Reading a nanobody interface on a glutaredoxin domain

The nanobody we are examining covers a patch of helix, loop and strand on its target, a glutaredoxin domain-containing protein from Bacillaceae. All structures and binding outcomes here are computed predictions, not laboratory measurements.

Target: MKPILYTIDGCVECFQVRRHLLTANIEFREKNLLKDRKSATEVFTLVGEVIAPVFVDGEKIVKGLDICHL

Starting binder: EVQLVESGGGLVKPGGSLRLSCAASGFTFSEYVMAWFRQAPGKEREFVSAIFEDGDTDYADSVKGRFTISRDNAKNSLYLQMNSLRAEDTAVYYCAAARIRFESYRGKTKTTYWGQGTLVTVSS

Numbering is sequential along each chain and follows no antibody scheme. Every change is in the binder, and each mutant is compared with the baseline, the best design so far.

Take D to S at position 58, A to M at 98 and E to L at 103. D58 engages target K38 and T41, A98 lies against target F44, and E103 meets target A52 and G64. What is the expected effect on binding?

Result: Expected to diminish binding. The mutant cannot be placed reliably on the target, so its contacts offer no explanation.

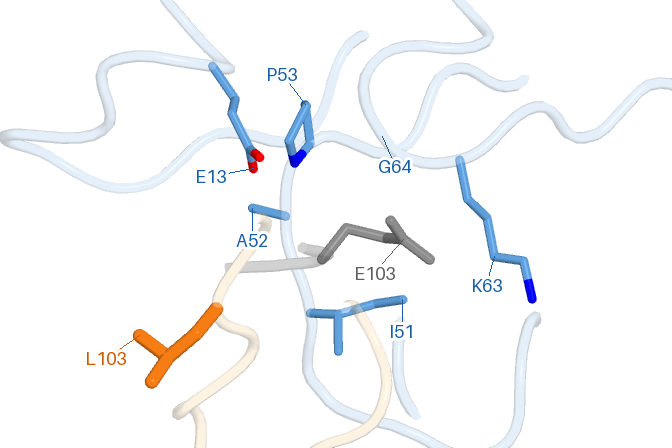
E to L at 103, overlaid on the earlier pose near target A52 and G64, with the old side chain gray, the new orange and target residues blue. Only one of the repeated predictions is pictured each time, with dashes for its possible hydrogen bonds; a bond that most other predictions lack is treated as absent in the text.

Now try A to Y at position 96 and R to K at 99, both in CDR3. A96 rests against target F44, while R99 grazes target V50. Will this mutant bind worse?

Result: Yes, it is predicted to, and its placement is uncertain. Tyrosine may be too large beside target F44, though neither change is tested alone.

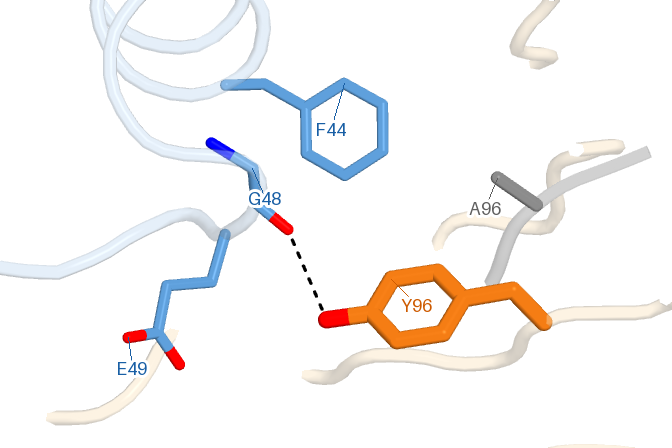
A to Y at 96, with target F44, G48 and E49.

Consider F to P at position 102, where the CDR3 phenylalanine contacts target I8 and C11. Is affinity enhanced over the baseline?

Result: Yes, predicted affinity is greatly enhanced, and this becomes the baseline. Proline still meets target I8, while binder I100 gains target L33 and binder R106 gains target E49. Its compact, rigid ring probably helps the loop seat its neighbours.

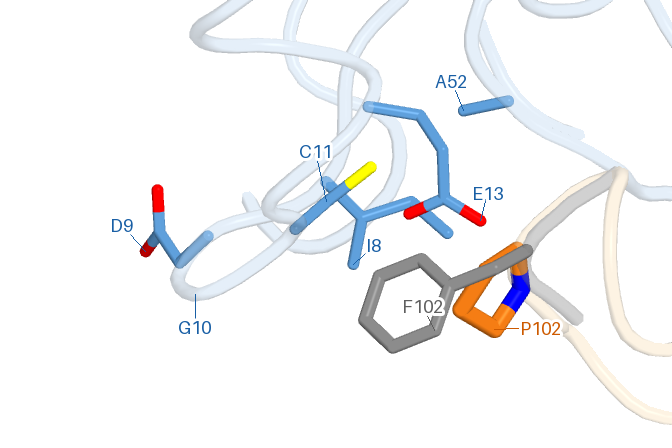
F to P at 102, with target I8 and C11.

In CDR2, make F to W at position 52, D to T at 56 and D to L at 58. F52 covers target R37, A40 and T41; the aspartates pair with target R37 and K38, respectively. What effect should we expect?

Result: Binding is expected to stay about the same, and the baseline stands. W52 contacts target R37 and T41, T56 target R37, and L58 target K38 and T41. This packing, plus a new hydrogen bond from binder W114 to target G48's backbone, may offset the lost salt bridges.

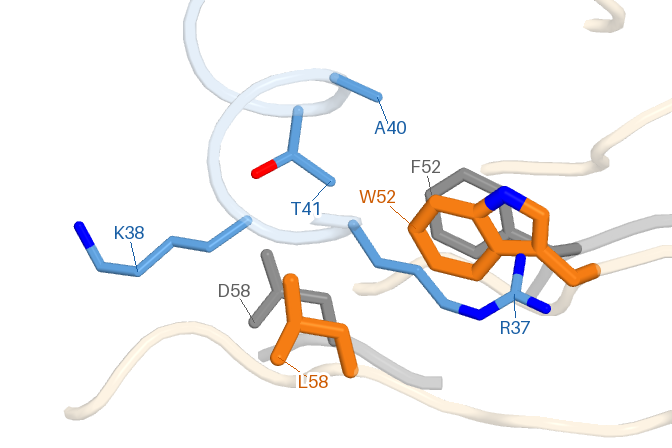
D to L at 58 and F to W at 52, with target R37, K38 and T41.

Try P to Y at position 102, where proline lies against target I8. Is binding going to be worse?

Result: Yes, far worse in the prediction. Tyrosine touches target I8 and C11, but binder I100 loses target L33, and binder E103 loses target I51 and K63. An aromatic ring here seems to cost the surrounding loop its fit.

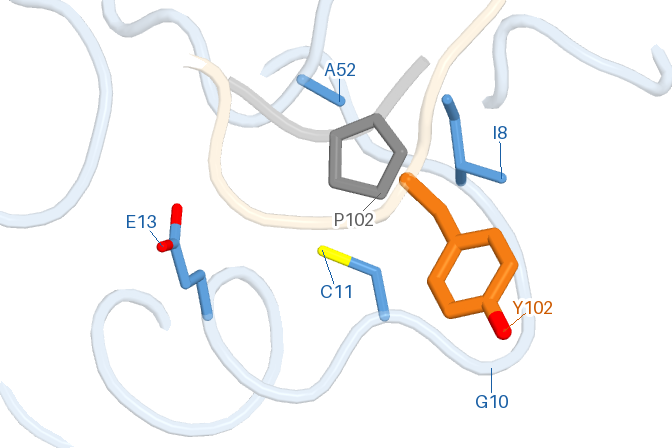
P to Y at 102, with target I8 and C11.

Take R to V at position 101 and E to S at 103. R101 bonds backbone to backbone with target V50 and A52; E103 does so with target A52 and lies against target I51, K63 and G64. Does affinity rise?

Result: Yes, predicted affinity rises, and both changes enter the baseline. The backbone bonds persist, S103 hydrogen-bonds to target E13, and binder S104 now reaches that glutamate through its backbone. Valine may favor the extended backbone, or serine's new bond may help.

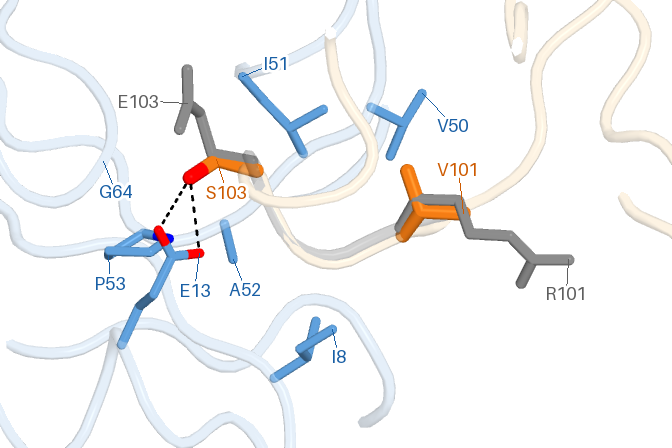
E to S at 103 and R to V at 101, with target E13, V50 and A52.

Suppose we make D to T at position 58, S to L at 103 and T to E at 111. D58 engages target K38 and T41, S103 meets target E13, I51 and A52, and T111 brushes target E49. What should happen to binding?

Result: Expected to diminish sharply. T58 keeps the bond to target T41 but loses the salt bridge, L103 trades target E13 and I51 for K63, and E111 makes no lasting contact. Lost polar pairings may contribute, but the changes cannot be separated.

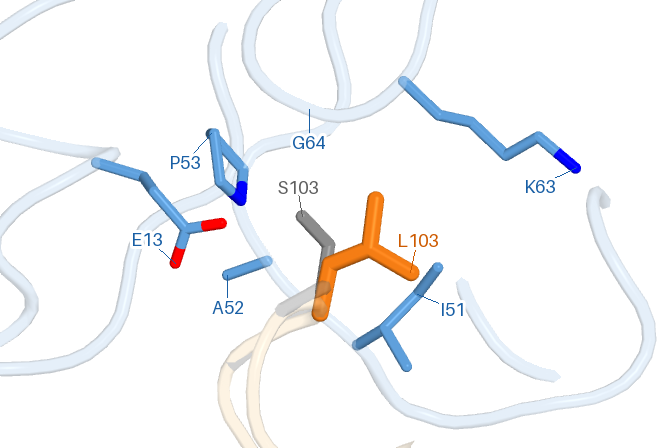
S to L at 103, with target E13, I51 and K63.

Next is S to Y at position 104, whose backbone hydrogen-bonds to target E13. Will the mutant bind worse?

Result: Yes, modelled binding is worse. The bond survives and the ring settles against target E13, so the contacts do not explain the decline.

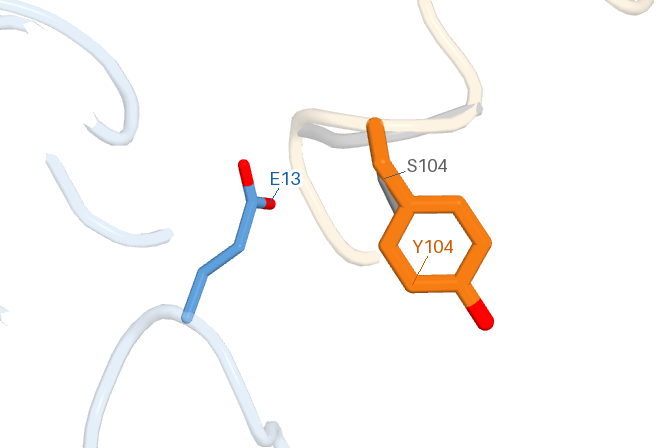
S to Y at 104, with target E13.

Combine D to T at position 58 with P to Y at 102. D58 holds target K38 and T41, while P102 now only skims target I8, E13 and A52. Is affinity enhanced?

Result: No, computed affinity is greatly diminished. T58 exchanges target K38 for R37, and Y102 meets target I8 and C11 as binder I100 again loses target L33. Given its earlier showing alone, the tyrosine could account for much of this.

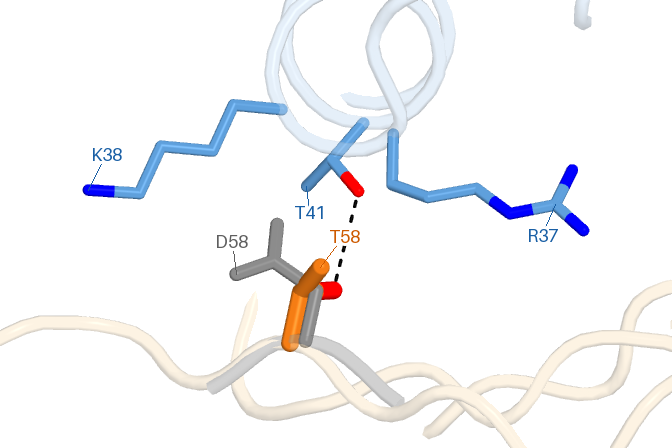
D to T at 58, with target R37, K38 and T41.

Consider R to Y at position 106. This CDR3 arginine pairs with target E49 and touches target I51, near the positive target K63. What is the expected effect?

Result: Expected to weaken binding. Tyrosine retains only packing against target E49. It perhaps keeps the burden of a large side chain without the compensating salt bridge.

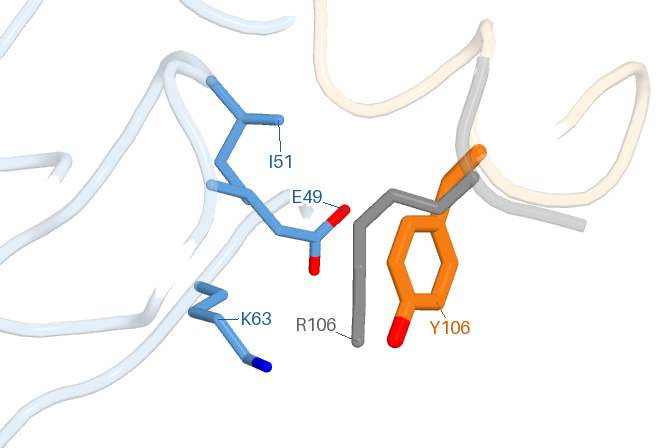
R to Y at 106, with target E49, I51 and K63.

Now make S to E at position 103, Y to E at 105 and R to S at 106. S103 meets target E13, I51 and A52, Y105 has no consistent partner, and R106 pairs with target E49. Is this mutant going to bind worse?

Result: No, it is predicted to bind better and becomes the baseline. E103 gives up target E13 but regains target K63 and G64, binder S104 hydrogen-bonds to target E13, and S106 hardly reaches the target. Removing positive charge near target K63 while adding glutamate plausibly helps, though no change is isolated.

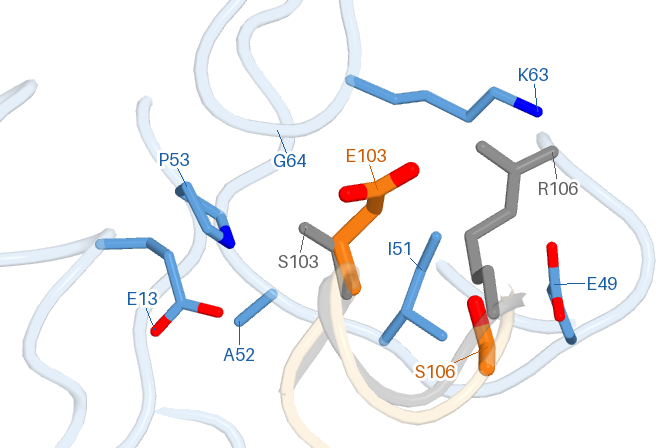
S to E at 103 and R to S at 106, with target E49, I51 and K63.

Try F to Y at position 52, D to Y at 58 and V to S at 101. F52 covers target R37, A40 and T41, D58 pairs with target K38, and V101 bonds to the backbone of target V50 and A52. Does affinity improve?

Result: No, predicted affinity falls steeply. Y52 hydrogen-bonds to target R37 and T41, Y58 lies against target R37 and K38 without a salt bridge, and S101 keeps the backbone bonds. The new bonds may not repay the cost of pulling Y52's hydroxyl out of water.

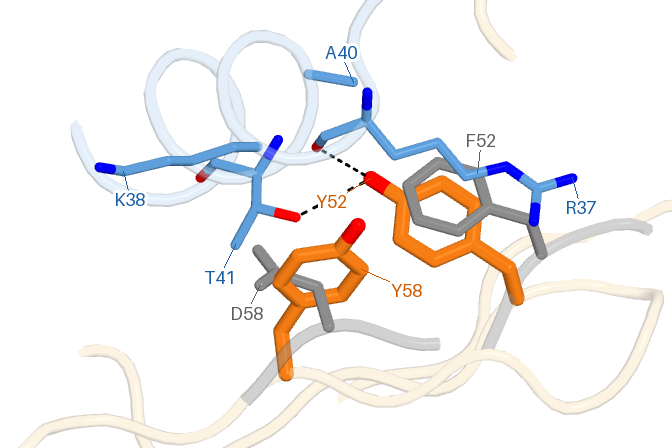
F to Y at 52 and D to Y at 58, with target R37, K38 and T41.

Take F to Y at position 52, D to E at 54 and D to H at 58. F52 sits on the target helix, where D54 and D58 pair with target R37 and K38, respectively. What do we expect?

Result: Much weaker predicted binding. E54 keeps its salt bridge, while H58 merely touches target K38. Y52 retains the packing and adds hydrogen bonds, so a buried hydroxyl or the lost charge pair could be responsible.

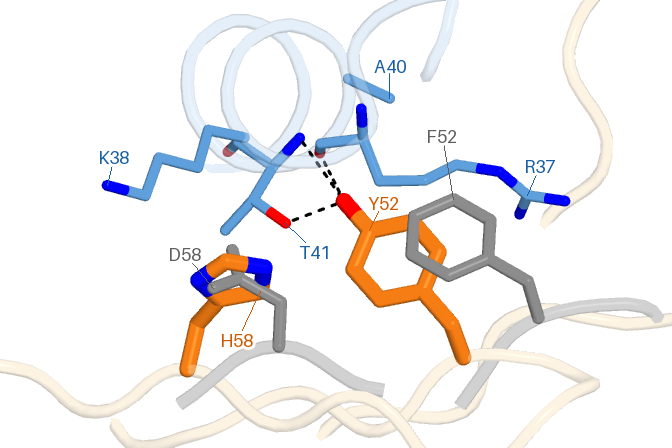
F to Y at 52 and D to H at 58, with target R37, K38 and T41.

Pair F to Y at position 52 with S to R at 106. F52 contacts target R37, A40 and T41; S106 grazes target E49 and I51. Will binding be worse?

Result: Yes, far worse as modelled. Y52 again bonds to the helix, R106 pairs with target E49 but approaches target K63, and binder T112 loses target F44. Hydroxyl burial and charge repulsion may both contribute.

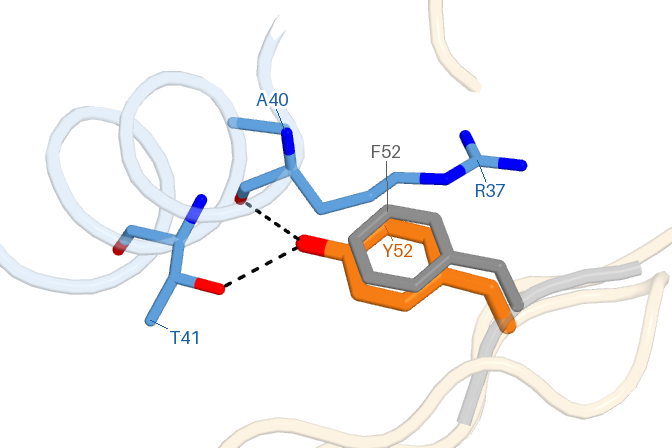
F to Y at 52, with target R37, A40 and T41.

Consider E to Y at position 103 with S to R at 106. E103 lies along target I51, K63 and G64, and S106 brushes target E49 and I51. Is affinity enhanced?

Result: No, predicted affinity is diminished. Y103 preserves the glutamate's contacts and R106 pairs with target E49, so the contacts alone do not explain it. A more positive loop may suit target K63 less well.

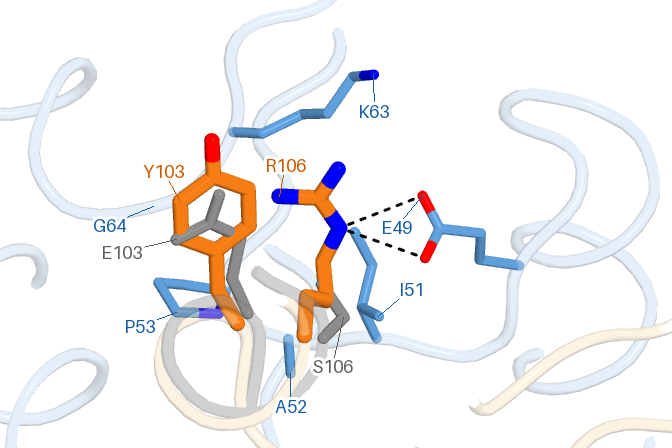
E to Y at 103 and S to R at 106, with target E49, I51 and K63.

Make A to N at position 97, P to R at 102 and S to Y at 104. A97 has no regular target partner, P102 skims target I8, C11, E13 and A52, and S104 hydrogen-bonds to target E13. What is the expected effect?

Result: Expected to diminish binding greatly. No dependable bound arrangement emerges, so a disturbed CDR3 shape is only a guess.

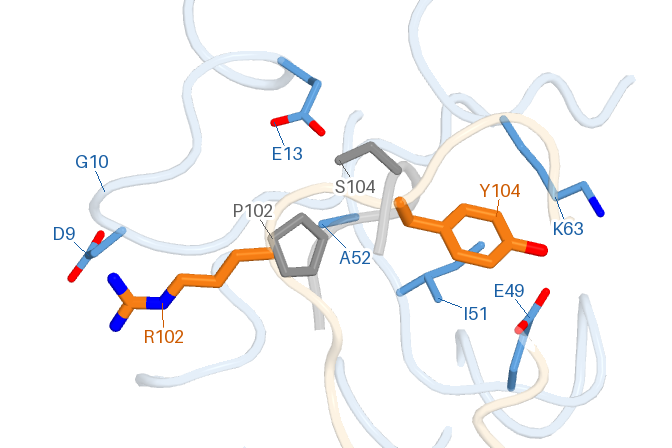
P to R at 102 and S to Y at 104, overlaid on the earlier pose near target G10, E13 and A52.

The best design overall carries V101, P102, E105 and S106, with position 103 back at its original glutamate. It is predicted to bind far better than the start, through a confidently modelled interface.

Final binder: EVQLVESGGGLVKPGGSLRLSCAASGFTFSEYVMAWFRQAPGKEREFVSAIFEDGDTDYADSVKGRFTISRDNAKNSLYLQMNSLRAEDTAVYYCAAARIVPESESGKTKTTYWGQGTLVTVSS

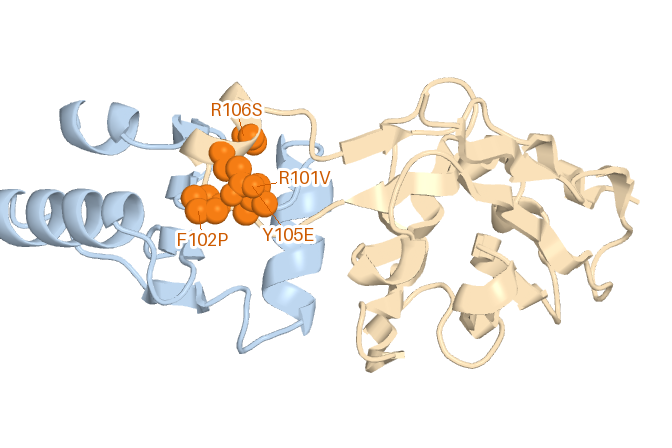
The final complex, with the target pale blue, the binder pale orange and side chains that differ from the start as orange spheres.

So what does this target want? The predictions favor enclosing target F44 with the binder's small A35, A96, A98 and T112 and aromatic F37 and W114. On the helix bearing target R37 and K38, they favor binder F52 with aspartates at 54, 56 and 58, although a less polar combination including W52 does about as well.

In CDR3, they favor hydrophobic I100, backbone pairing through V101 and E103, and, most clearly, proline at 102. Serines suit 104 and 106, with glutamate at 103 beside target K63. They argue against aromatics at 102 and tyrosine at 104 or 106. Tyrosine at 52, leucine at 103, a return to arginine at 106 and bulk at 96 or 98 also look unfavorable, though that evidence comes only from combined changes.